Client: My target is a phage tail protein from Eubacteriales, possibly a single domain of it: MYGRQNTEIVPGYLSYARGVGGHSPGWHRIAKIKGKFTEYSCVISVKRIWNRSAPEYQKIQFLSAYSARKFISLEAISASHIWTKIRETYDETEDCSYMEIYQNASSENWWLIIIENAIGAYEGSDWKAIPPELTQETLSGVTVLASLDLPANNPD

The starting binder is this nanobody: QVQLQESGGGLVQAGGSLRLSCAASAAKLSTYNVGWYRQAPGKERAAAAAAFANGGTLAADSVKGRFTISRDNAKNTVYLQMNSLKPEDTAVYYCAADDVTEPWGLYWGQGTQVTVSS

How does it sit on the target?

Consultant: Nothing here is measured; the structures and every effect on binding are a model's predictions. Numbering runs sequentially along each chain and follows no antibody scheme.

At the center, binder Asn33 in CDR1 and Tyr37 in the framework hydrogen bond to target Ser67, while binder Tyr37 and Ala47 rest against target Tyr66. In CDR2, Ala50, Phe52 and Leu58 cover a largely hydrophobic patch that includes target Phe37, Tyr90 and Leu145. CDR3 gathers around target Lys70, offering backbone hydrogen bonds and a salt bridge from Asp98. Binder Asp61 forms another salt bridge with target Lys36.

Client: Should Glu102Arg be considered a gain-of-binding mutant?

Consultant: Yes, it is predicted to gain binding. This CDR3 position hydrogen bonds to target Lys70 through its backbone both before and after, and binder Trp104 loses a contact with target Ser64, so the contacts don't explain the gain. A more favorable charge balance is one possibility. Arg102 is carried forward in the running best.

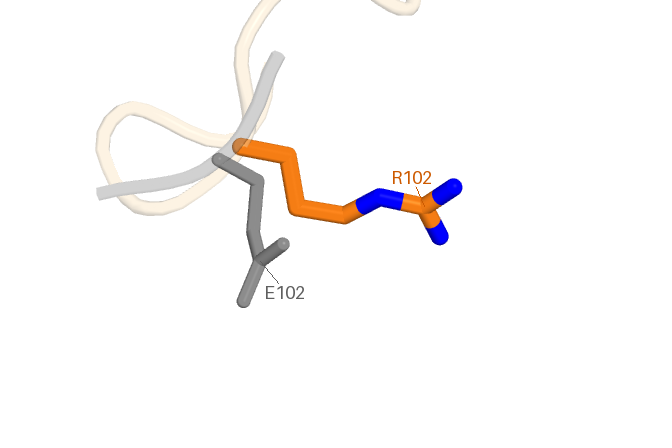
Glu102Arg, with the old side chain gray and the new one orange; target residues, blue in close-ups, are too distant to be drawn here. Only one of the repeated predictions is pictured each time, with dashes for its possible hydrogen bonds; the text follows the consensus of the predictions, so the two can differ.

Client: Is the Gly56Ser mutant a poorer binder than the running best?

Consultant: Yes, it is predicted to be far poorer. Gly56 in CDR2 only grazes target Thr143, and with serine the model cannot place the nanobody reliably. In this version of the loop, even a small side chain may crowd its neighbors or disturb a turn that suits glycine.

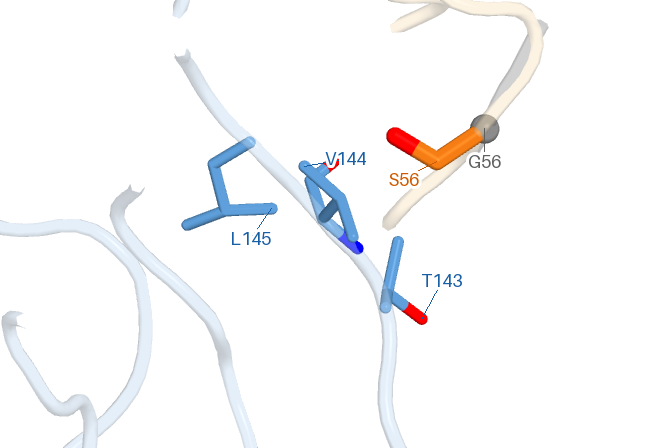
Gly56Ser laid onto the earlier design's pose, beside target Thr143, Val144 and Leu145.

Client: What do Gly35Gln and Ala59Gln together do to binding?

Consultant: They greatly weaken predicted binding. Binder Gly35 lightly touches target Ser67, and binder Ala59 makes a backbone hydrogen bond to target Lys36. The mutant has no dependable pose. Two long polar side chains may be hard to fit where small residues sit, but neither edit can be blamed separately.

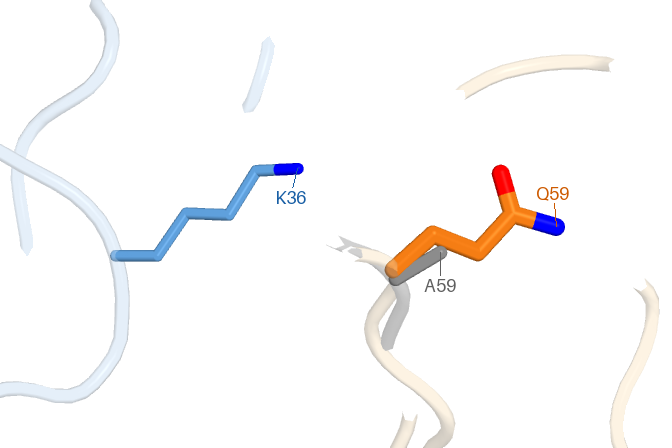
Ala59Gln overlaid on the earlier design's pose, with target Lys36.

Client: Is Pro103Arg predicted to strengthen or weaken binding?

Consultant: It is predicted to weaken it severely. The backbone of Pro103 in CDR3 hydrogen bonds to target Lys70, whereas the mutant's placement is uncertain. A second positive charge beside binder Arg102, so near the target's lysine, could be repulsive.

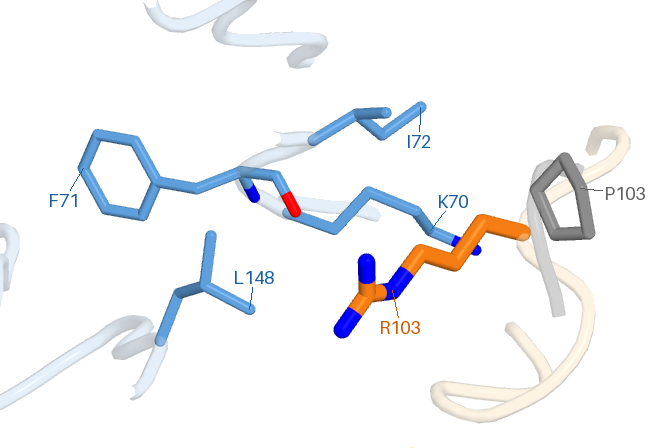
Pro103Arg on the earlier design's pose, near target Lys70, Phe71, Ile72 and Leu148.

Client: If Pro103Ile were made, would binding suffer?

Consultant: No, it is expected to hold steady. Isoleucine keeps the backbone hydrogen bond to target Lys70 and adds hydrophobic contact with target Ile72. Perhaps that packing just offsets the loss of proline's rigidity. It also suggests that arginine's trouble lies in its own side chain, since the proline ring is dispensable. The running best keeps Pro103.

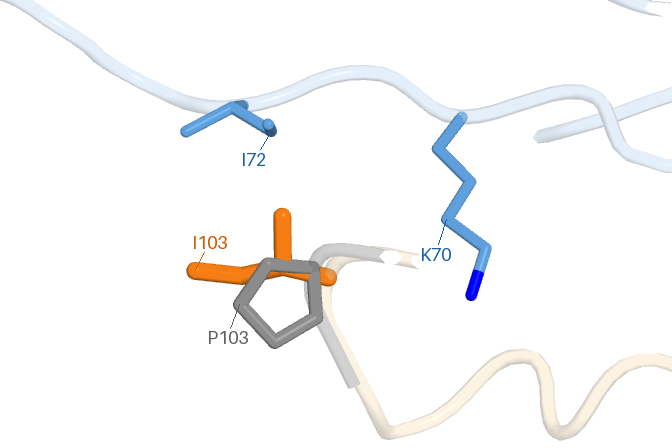
Pro103Ile with target Lys70 and Ile72.

Client: Does Phe52His count as a gain-of-binding mutant?

Consultant: No, it is predicted to lose a great deal of binding. Phe52 in CDR2 lies against target Leu145, and histidine yields no convincing complex. Its ring is smaller and more polar, probably a poor partner for a leucine that offers no side-chain hydrogen bonds.

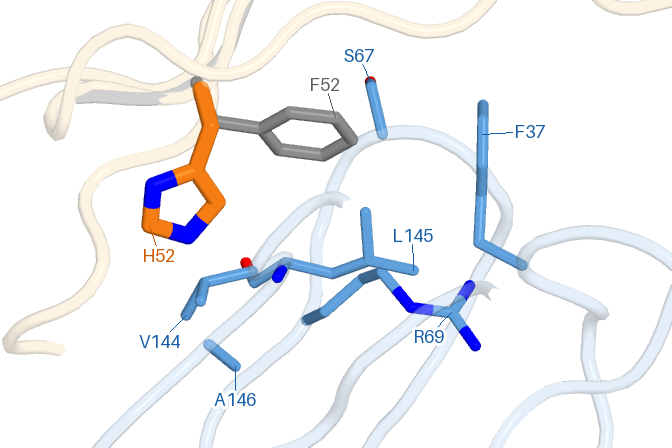
Phe52His on the earlier design's pose, among target residues including Phe37, Ser67, Arg69 and Leu145.

Client: Is the mutant with Val100Tyr and Arg102Trp a poorer binder than the running best?

Consultant: Yes, much poorer in the prediction. Binder Val100 just brushes target Lys70, which also hydrogen bonds to the backbone of binder Arg102. With both replaced, no clear binding mode emerges. Two bulky aromatics might distort CDR3 around that lysine, although either edit alone could be responsible.

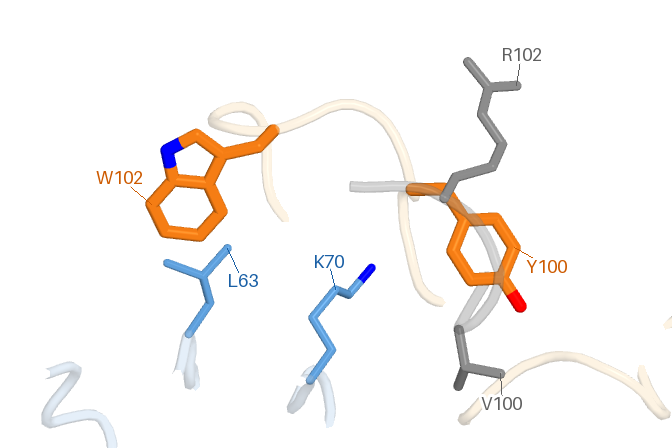
Val100Tyr and Arg102Trp on the earlier design's pose, with target Leu63 and Lys70.

Client: What does Gly35Leu do to binding?

Consultant: It sharply weakens modelled binding. Gly35 sits close to target Ser67, between binder Asn33 and Tyr37, which both hydrogen bond to that serine. The mutant cannot be positioned with confidence. A large side chain here may prop the surfaces apart, which would also fit the mutant containing Gly35Gln.

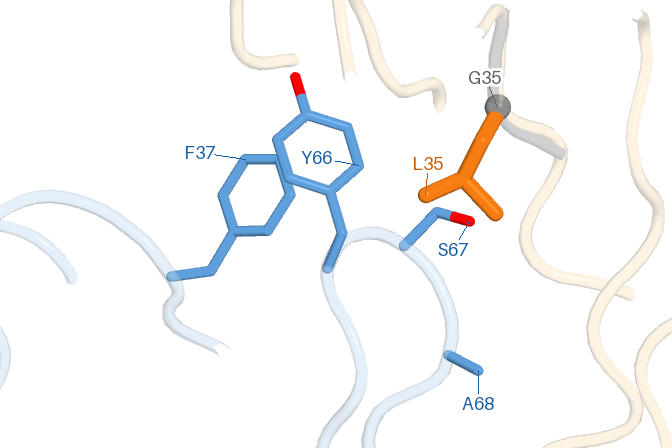
Gly35Leu on the earlier design's pose, facing target Phe37, Tyr66, Ser67 and Ala68.

Client: Is Asn33Thr expected to strengthen or weaken binding?

Consultant: It is expected to weaken it considerably. Binder Asn33 hydrogen bonds to the backbone of target Ser67, and threonine leaves the pose unresolved. Although also polar, threonine is shorter and branches near the backbone, so it may lack the reach and geometry of asparagine's amide.

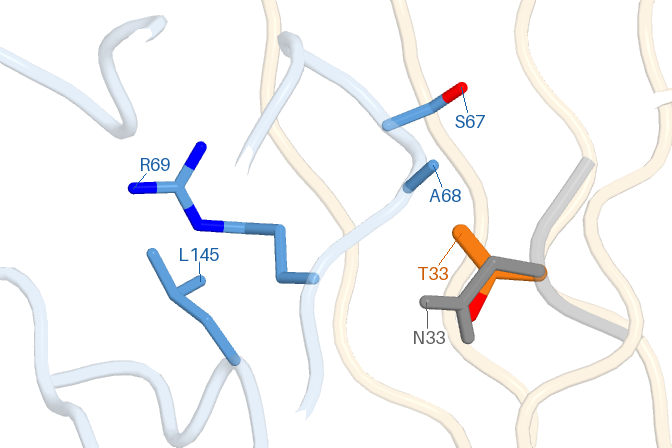
Asn33Thr on the earlier design's pose, with target Ser67, Ala68, Arg69 and Leu145.

Client: If Gly35Pro and Asp99Leu were made, would binding suffer?

Consultant: Yes, predicted binding would suffer badly. Binder Gly35 skims target Ser67, and the backbone of binder Asp99 hydrogen bonds to target Lys70. The mutant gives no trustworthy structure to compare. Proline could disrupt the binder's strand, and leucine removes a negative charge near the lysine, but their effects can't be separated.

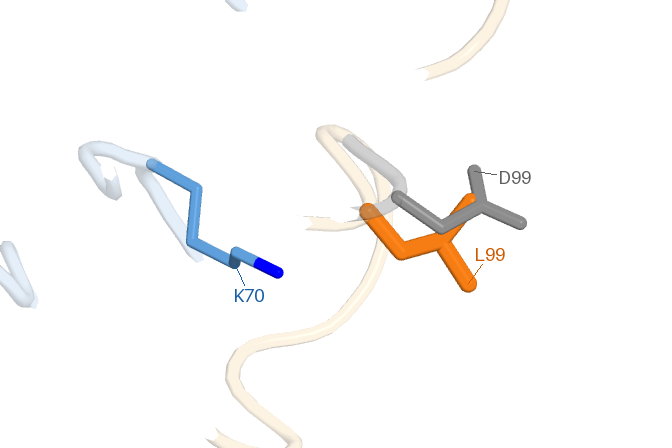
Asp99Leu overlaid on the earlier design's pose, next to target Lys70.

Client: Should Leu106Phe be considered a gain-of-binding mutant?

Consultant: No, it is predicted to lose binding. In the running best, Leu106 in CDR3 has only marginal contact with target Ala68, while phenylalanine settles against it. That closer contact doesn't explain the loss, though the rigid ring might strain the surrounding loop. Leu106 stays.

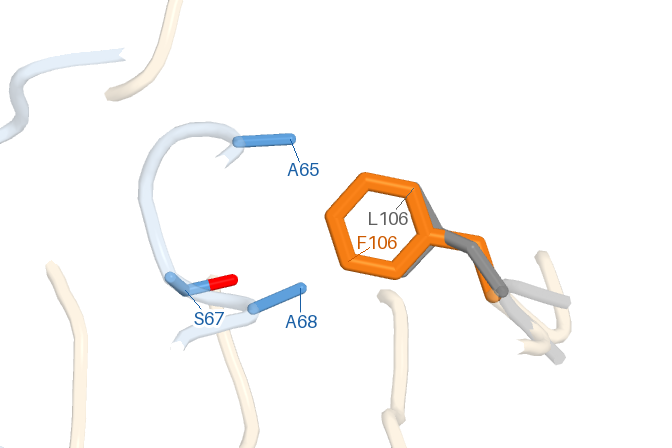
Leu106Phe with target Ala65, Ser67 and Ala68.

Client: Is the Asn54Val mutant a poorer binder than the running best?

Consultant: No, it is predicted to be a better binder. Asn54 in CDR2 hydrogen bonds to the backbone of target Val144. Valine gives up that bond and lies along target Val144, Leu145 and Ala146, while binder Phe52 gains contact with target Ser67. This nonpolar stretch of strand seems to suit a compact hydrophobic side chain, which costs less to remove from water than an amide. Val54 joins Arg102 in the running best.

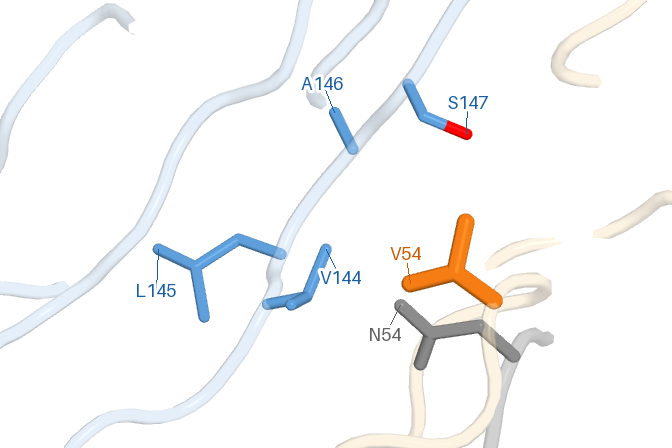
Asn54Val alongside target Val144, Leu145, Ala146 and Ser147.

Client: What does Phe52Leu do to binding?

Consultant: It weakens computed binding drastically. Binder Phe52 now rests against target Ser67, Arg69 and Leu145, and with leucine the model finds no secure placement. Given the histidine result, neither hydrophobicity nor a ring alone appears sufficient. The site probably needs phenylalanine's broad, flat, nonpolar face.

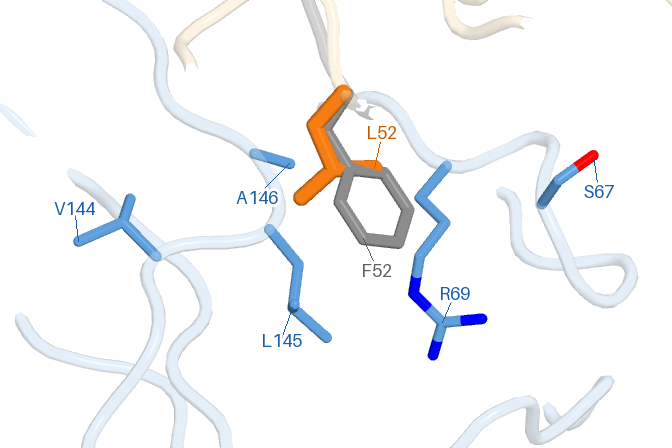
Phe52Leu on the earlier design's pose, with target Ser67, Arg69, Val144, Leu145 and Ala146.

Client: Are Ala50Gln and Arg102Ile together predicted to strengthen or weaken binding?

Consultant: They are predicted to weaken it greatly. Binder Ala50 nestles against target Phe37 and Ser67, and binder Arg102 makes its backbone hydrogen bond to target Lys70. The mutant's pose is too uncertain to read. Glutamine may overfill alanine's space, or branched isoleucine may reshape CDR3; this pair can't tell us which.

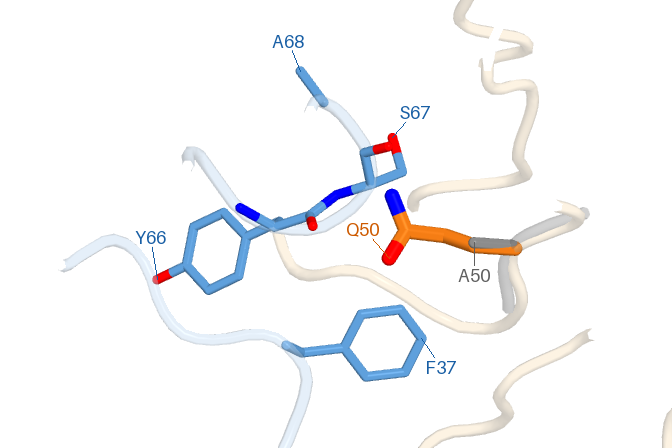
Ala50Gln on the earlier design's pose, near target Phe37, Tyr66, Ser67 and Ala68.

Client: If Val100Thr were made, would binding suffer?

Consultant: No, it is predicted to stay about the same. Binder Val100 makes only glancing contact with target Arg69 and Lys70, and threonine just reaches the lysine. The two side chains have similar shapes, and a hydroxyl probably matters little where so little is touched. The running best keeps Val100.

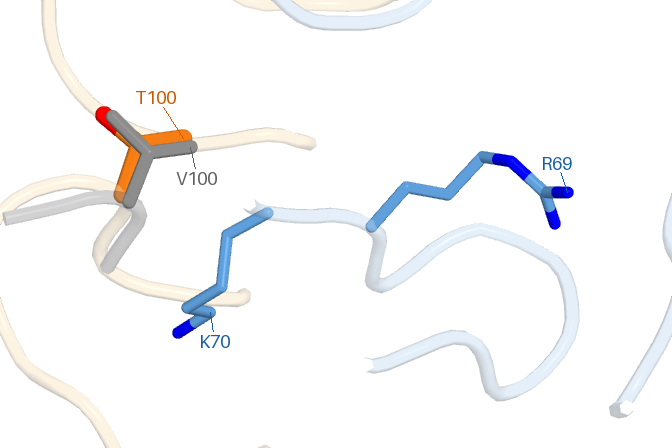
Val100Thr with target Arg69 and Lys70.

Client: Should Gly56Ser with Pro103Ile be considered a gain-of-binding mutant?

Consultant: Yes, it is predicted to gain binding, and both edits are carried forward. Binder Gly56 hardly engages target Thr143 and Val144, whereas serine hydrogen bonds to that valine's backbone. Binder Pro103 by now only grazes target Lys70 and Ile72, whereas isoleucine sits against the latter.

Made singly while the binder still has Asn54, Gly56Ser is predicted to be very harmful and Pro103Ile neutral. One reading is that serine competes with that asparagine for the backbone of target Val144, and Asn54Val frees the site. Neither edit is isolated in the Val54 background, so the credit belongs to the pair.

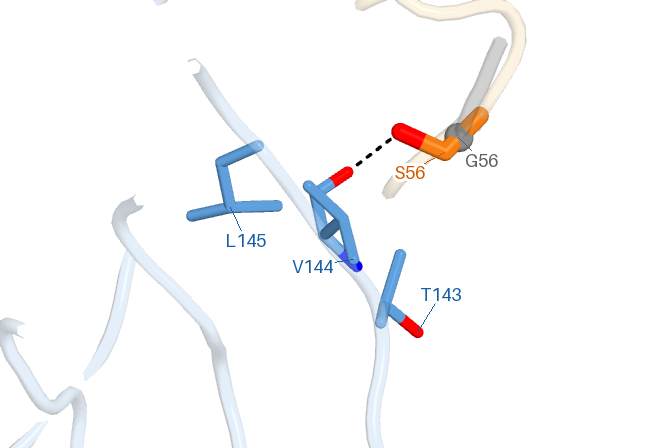
Gly56Ser with target Thr143, Val144 and Leu145.

Client: Which design is best overall?

Consultant: The one carrying Asn54Val, Gly56Ser, Glu102Arg and Pro103Ile. It is predicted to bind far better than the start, and its interface is modelled with confidence. Its sequence is: QVQLQESGGGLVQAGGSLRLSCAASAAKLSTYNVGWYRQAPGKERAAAAAAFAVGSTLAADSVKGRFTISRDNAKNTVYLQMNSLKPEDTAVYYCAADDVTRIWGLYWGQGTQVTVSS

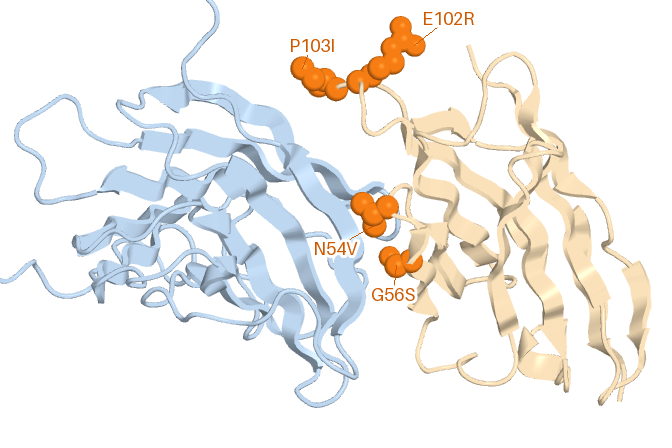
The whole final complex, with the target pale blue, the binder pale orange and the side chains that differ from the start as orange spheres.

Client: What does this target want from a binder?

Consultant: The predictions favor a close fit around target Ser67, with hydrogen bonds from binder Asn33 and Tyr37, glycine at 35 and probably a small residue at 50. They favor hydrophobic cover around target Leu145 from binder Phe52, Val54 and Leu58. With Val54 present, they also favor pairing binder Ser56, bonded to the backbone of target Val144, with binder Ile103 against target Ile72.

Target Lys36 and Lys70 take salt bridges from binder Asp61 and Asp98 respectively, plus backbone hydrogen bonds. Those acids, like binder Tyr37 and Leu58, are never edited, so their importance rests on modelled contacts alone. At binder position 102, arginine is favored over glutamate.

In the binder, the predictions argue against bulk at 35, threonine at 33, histidine or leucine at 52, arginine at 103 and phenylalanine at 106. They also caution against serine at 56 while Asn54 remains, so an edit is worth reconsidering once its neighbors change.